# Shaping a minibinder against a molybdopterin-dependent oxidoreductase

Our starting design is an 81-residue minibinder that rests its strands, a loop and the beginning of a helix against a molybdopterin-dependent oxidoreductase from Alphaproteobacteria.

Here is the binder: GQDVEIGGVPARLDIDYEGGYPVMTYTFEKNGNDVIMILELDPKTFDQDDIKEATIIVDGEEYIFEDVDYDEVLEFVRSLR

And here is its target: MRRLMQAAALLTLLGAAPSLAQDISVSGQVERPSTLSVDALRALPAVTLDVAHLTSRGMQRATYTGAQLWAVVGAAGLVEPTGRERLQRVVMAQGRDGYAVALAIGELHPDFAGKQVLVAYAQDGQALPALRLIVPGDLHAGRNVRDLVSIEVR

All structures and binding effects here are predicted by computation, with none measured in an experiment.

The binder's first strand pairs, backbone to backbone, with target R96 and D97. Binder V4, L13, M24 and Y26 cover the target's D97 to Y99 stretch, while acidic side chains meet target R57 and R146. Each design edits the parent sequence, meaning the best binder so far.

## The first strand and its neighbours

We begin with E5→Q and E72→R. Both glutamates form salt bridges, E5 with target R96 and E72 with target R57. The prediction is essentially unchanged, and the parent sequence stays. Both bridges go, but Q5 keeps its backbone pairing with R96, and binder D50 picks up R57, which may compensate.

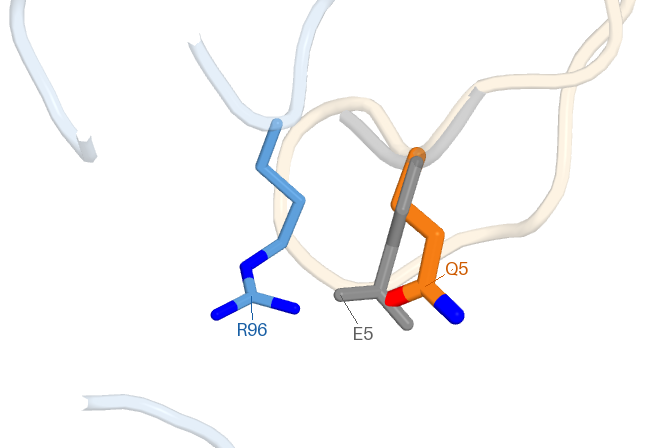
E5→Q beside target R96, with the old side chain gray, the new one orange and the target blue. Here and below, any dashes link polar atoms that lie close in one sampled model; the text counts only contacts that most of the models share.

Next come V4→Y and E62→Y. V4 rests against target D97, while E62 has no lasting contact. The result is a large predicted loss, and the binder cannot be placed reliably. Tyrosine may be too bulky at position 4, though either edit could be responsible.

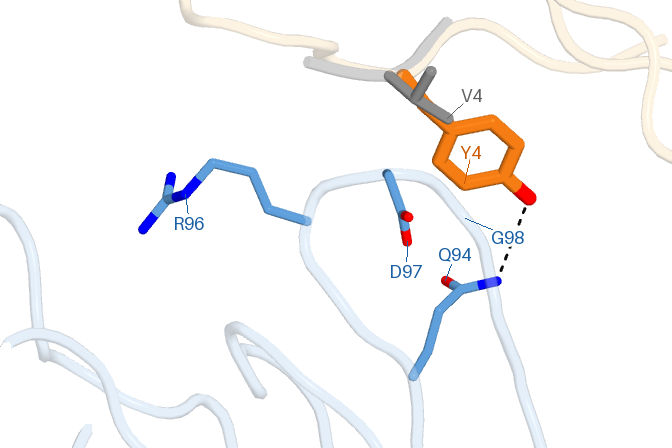
V4→Y with target Q94, R96, D97 and G98.

With E5→D and E72→K we revisit the bridges to target R96 and R57. Predicted binding holds about level, so we keep the parent sequence. Again the bridges vanish and the backbone pairing with R96 survives, while binder D49 gains a bridge to target R132. Neither original bridge seems essential.

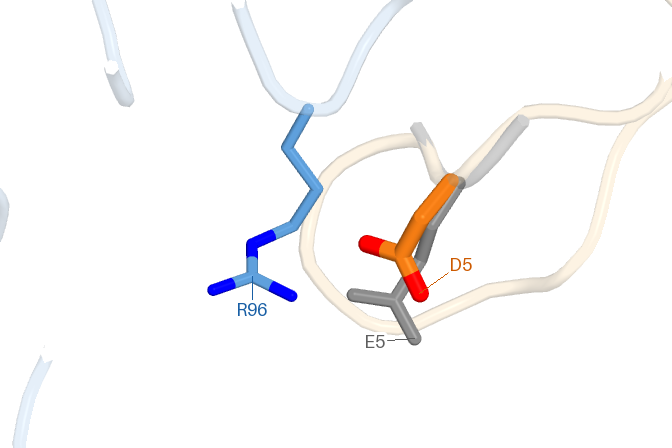
E5→D beside target R96.

Now take M24→K and K44→I. M24 lies against target Y99, and K44 grazes target H140. This brings a large predicted loss, with no dependable bound arrangement. One plausible cause is the cost of burying a charge where methionine covered an aromatic ring.

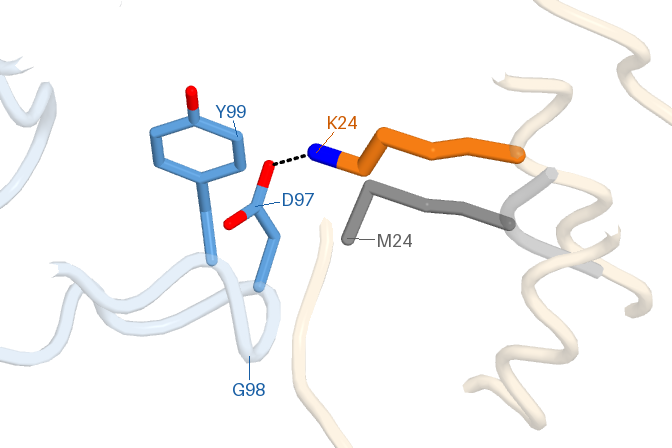
M24→K with target D97, G98 and Y99.

## The binder's loop and the surrounding strands

Consider F46→A with D49→N. F46 hydrogen-bonds through its backbone to target Y99, and D49 bridges to target R146. We get a predicted loss. Alanine preserves the backbone bond, and asparagine still hydrogen-bonds to R146, so the cost may lie in the missing charge or the missing ring.

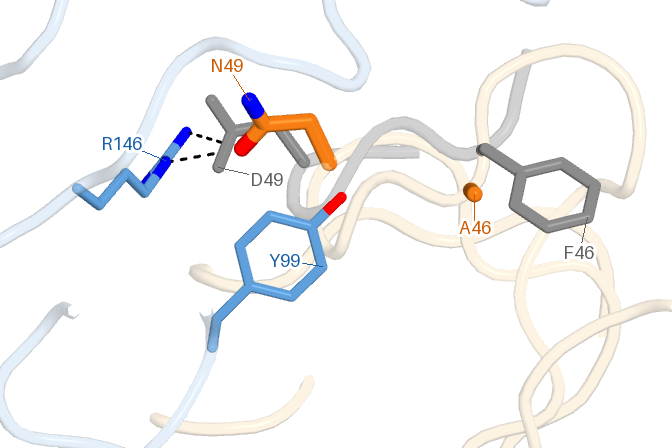
F46→A and D49→N with target Y99 and R146.

The next design combines E5→Q, at the bridge to target R96, with D50→V, where aspartate hydrogen-bonds to target S56. It gives a predicted gain and becomes the parent sequence. Q5 keeps the strand pairing, and V50 leans on target R57. Binder T45 adds a backbone bond to target G142, and binder D49 bridges to target R132. Valine may suit the hydrocarbon stem of arginine, but neither edit is tested alone.

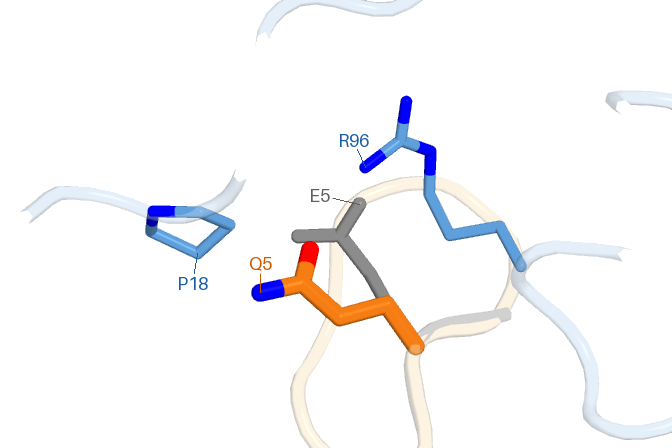
E5→Q with target P18 and R96.

From there we try L13→I and D71→Y. L13 sits against target G98, and D71 pairs with the charge of target R146. A predicted loss follows, and the binder shifts. I13 still meets G98, but Y71 only brushes target R132 and R146. The missing salt bridge is a reasonable suspect.

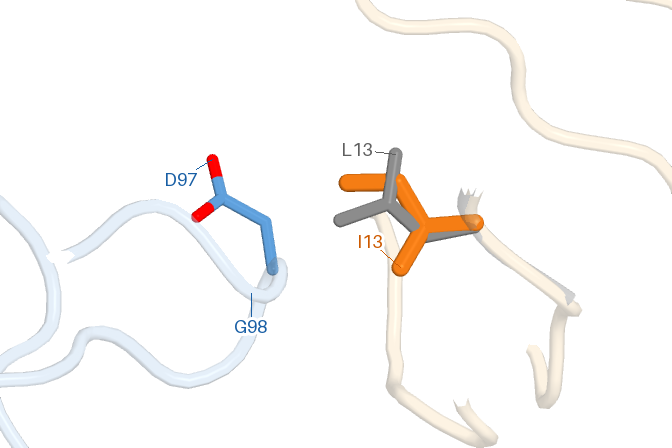
L13→I with target D97 and G98, the old binder overlaid on the new pose.

What about I6→N and L41→E? I6 now just skims target D97, while L41 lies against target Y99. The predicted loss is large. The binder moves, E41 hardly reaches Y99, and binder Q2, Y70 and D71 lose their polar links to target Q94, D97 and R146. Replacing two oily side chains with polar ones may undermine the packing that supports this face.

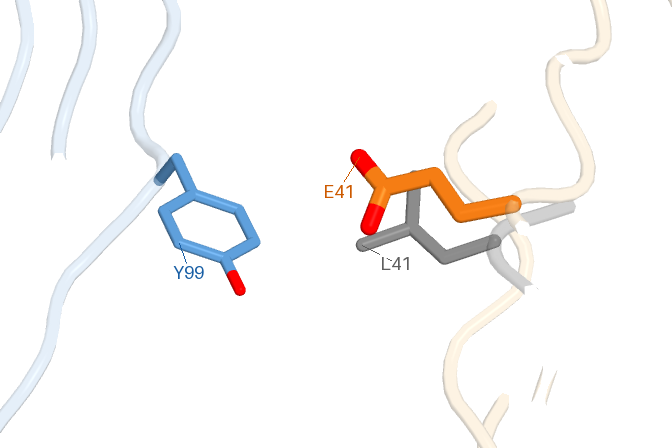
L41→E beside target Y99.

We turn to F46→S and D67→W. In this parent sequence, F46 lightly contacts target Y99 and G142, and the backbone of D67 bonds to target R57. This pair produces a large predicted loss, leaving no trustworthy pose to inspect. Both designs that shrink F46 suffer, so its ring may support the loop, although each carries a second edit.

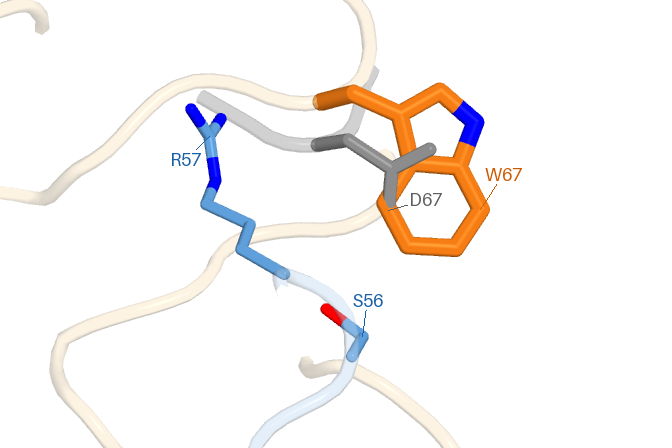
D67→W with target S56 and R57.

Now come L13→F, against target G98, and V68→H, at the fringe of target R57. Here we see a predicted gain, and both edits carry forward. Each new residue keeps its predecessor's contact, and binder D47 settles against target T55. A flat ring may cover the exposed backbone at glycine well, but the contacts do not clearly explain the gain.

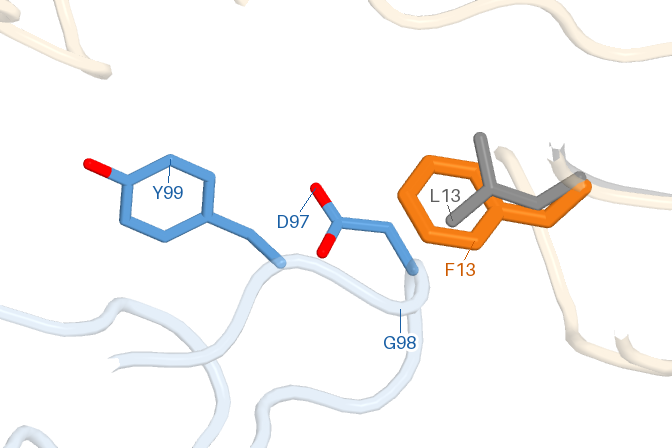
L13→F with target D97, G98 and Y99, the old binder overlaid on the new pose.

Our next pair is D47→H and I64→D. D47 touches target T55, while I64 has no regular partner on the target. The outcome is a predicted loss. H47 reaches both T55 and target A141, but binder T45 loses its backbone bond to target G142. Histidine may disturb the loop, or aspartate may weaken the strand at position 64.

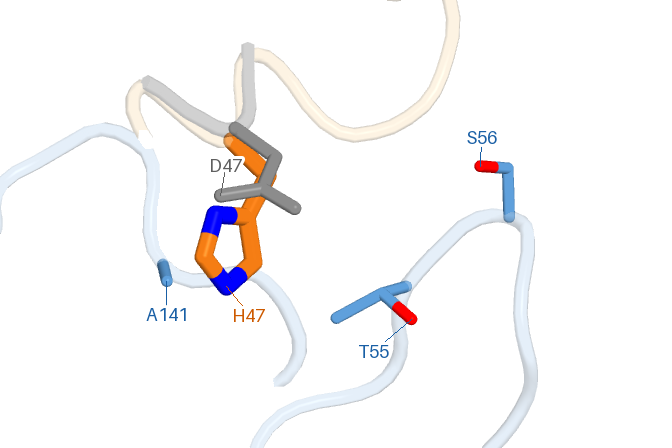
D47→H with target T55, S56 and A141.

Then we have V50→E and E75→P. V50 leans on target R57, and E75 sits in the helix without a stable target contact. Together they cause a large predicted loss. E50 contacts target T55 and S56 instead, binder D67 loses its backbone bond to R57, and P75 just grazes target A8. The rearrangement around R57 could be costly, as could a proline that interrupts the helix's hydrogen bonding.

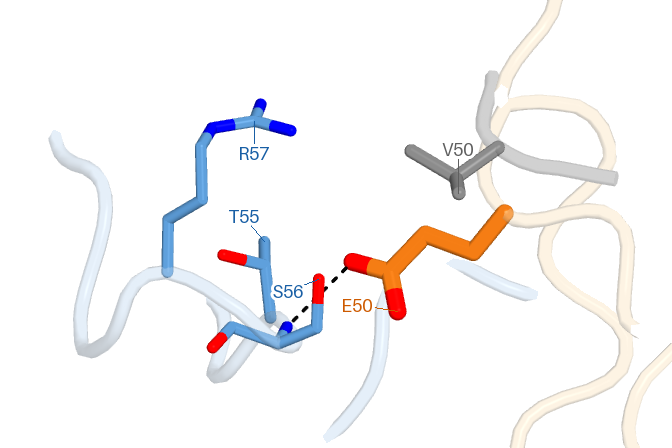
V50→E with target T55, S56 and R57.

## Around target D97 and the arginines

Take V4→I and I6→L, where V4 presses on target D97 and I6 only skims it. A large predicted loss results. I4 still meets D97, but L6 makes no lasting contact, and binder Q5 loses both its packing and its backbone pairing with target R96. This strand appears sensitive to side-chain shape even when the chemistry stays hydrophobic.

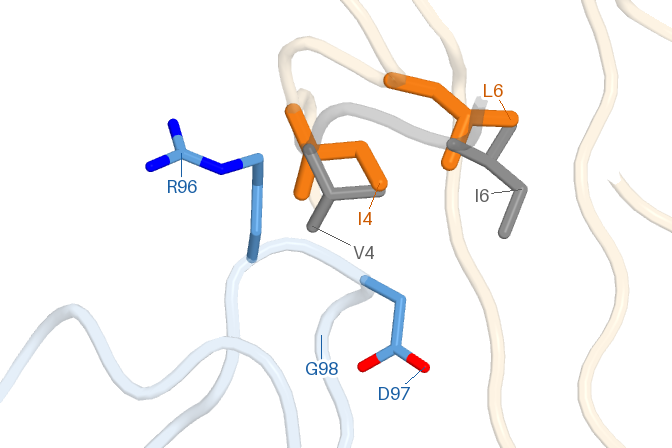
V4→I and I6→L with target R96, D97 and G98.

Next are Y26→R and V50→K. Y26 lies against target D97 and hydrogen-bonds to its backbone, while V50 contacts target R57. We find a large predicted loss, with no convincing placement of the binder. Arginine may fail to reproduce the tyrosine's fit, and lysine may be repelled by R57.

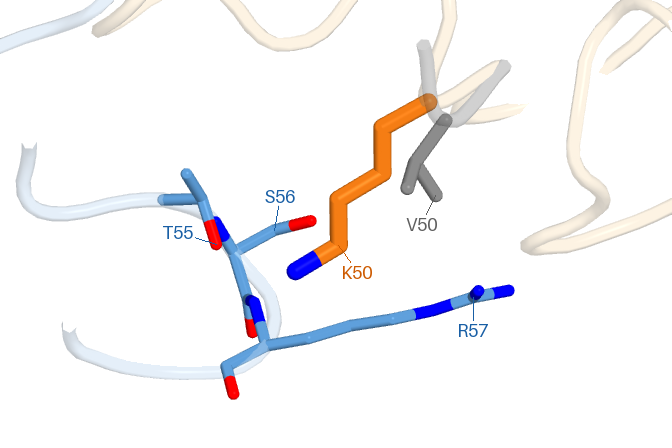
V50→K with target T55, S56 and R57, the variant overlaid on the earlier design's pose.

In the helix we try D71→S and E72→V. D71 bridges to target R146, whereas E72 no longer has a steady partner. This design shows a predicted loss. Neither new residue engages the target, and the loop's contacts rearrange. Both replacements of D71 lose the bridge and fare worse, which suggests that its charge matters.

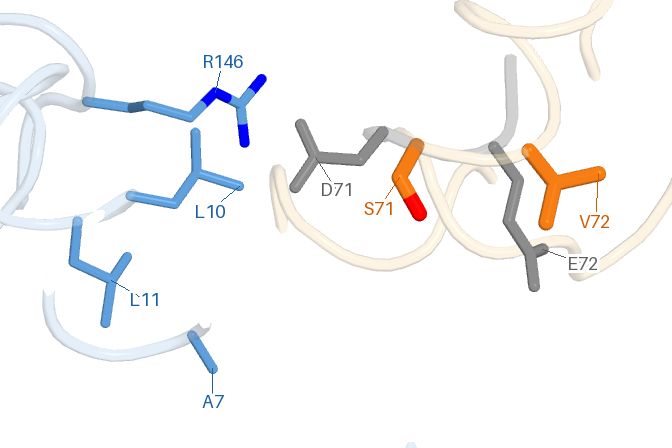
E72→V and D71→S with target A7, L10, L11 and R146.

Now consider Q5→R and Y17→N. Q5 pairs with the backbone of target R96, and Y17 brushes target A100. The edits lead to a predicted loss. R5 retains the pairing, N17 loses touch with the target, and binder Q48 stops packing against target R146. Since glutamate, glutamine and aspartate all seem tolerated at position 5, a positive charge beside R96 may be the difficulty.

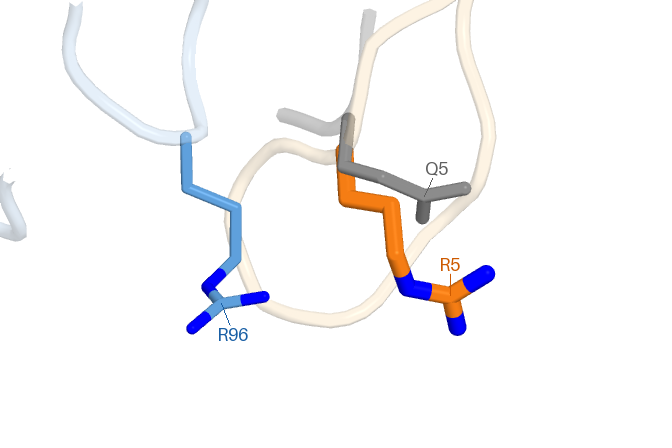
Q5→R beside target R96.

Back in the loop, we pair D42→Y with Q48→R. D42 scarcely reaches target S56, while Q48 rests against target Y99 and R146 and bonds to the latter's backbone. The result is a predicted gain, and both edits are kept. Y42 packs against S56, and R48 bridges to target D97 while still contacting Y99 and R146. Binder D47 also hydrogen-bonds to S56, and binder D67 bridges to target R57. The new charge pairs and fuller coverage of S56 may both contribute.

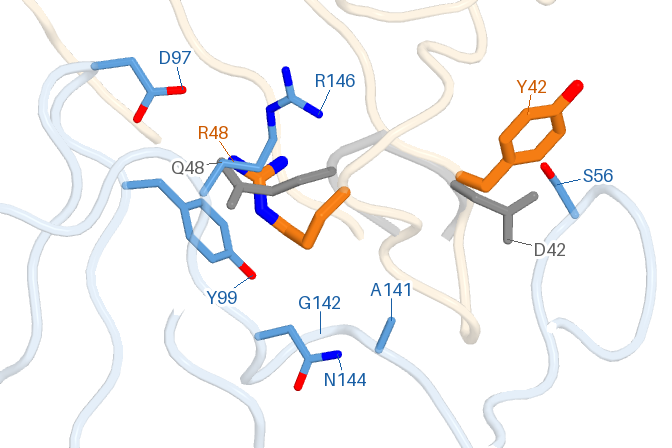
Q48→R and D42→Y with target S56, D97, Y99, A141, G142, N144 and R146.

## The whole interface

That design is the best overall, a large predicted gain over the start. It carries E5→Q, L13→F, D42→Y, Q48→R, D50→V and V68→H.

Here is its sequence: GQDVQIGGVPARFDIDYEGGYPVMTYTFEKNGNDVIMILELYPKTFDRDVIKEATIIVDGEEYIFEDHDYDEVLEFVRSLR

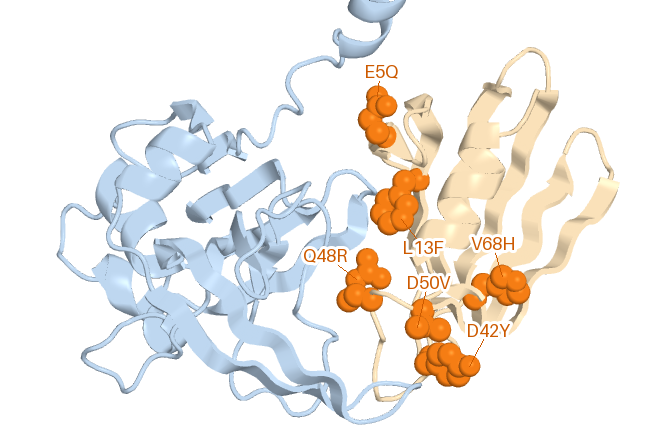
The final complex, with the target pale blue, the binder pale orange and side chains that differ from the start as orange spheres.

So what does this target want? Because the edits come in pairs, preferences at single positions remain inferences. Along target R96 to Y99, the predictions favor backbone pairing from binder position 5, backed by a close-fitting, largely hydrophobic surface: a compact V4, an aromatic F13, and I15, M24 and Y26. Target D97 takes hydrogen bonds from binder Y26 and Y70, and a salt bridge from arginine at position 48.

Around that centre, the predictions favor acids facing the target's arginines, with binder D49 meeting R132 and R146, D71 meeting R146, and D67 and D69 meeting R57. They also favor a small nonpolar residue at binder position 50 against target R57, and an aromatic one at 42 against target S56.

They weigh against enlarging or reshaping binder V4 and I6, putting charges in place of M24, L41 or V50, shrinking F46, neutralizing D49 or D71, and introducing arginine at position 5 or proline into the helix.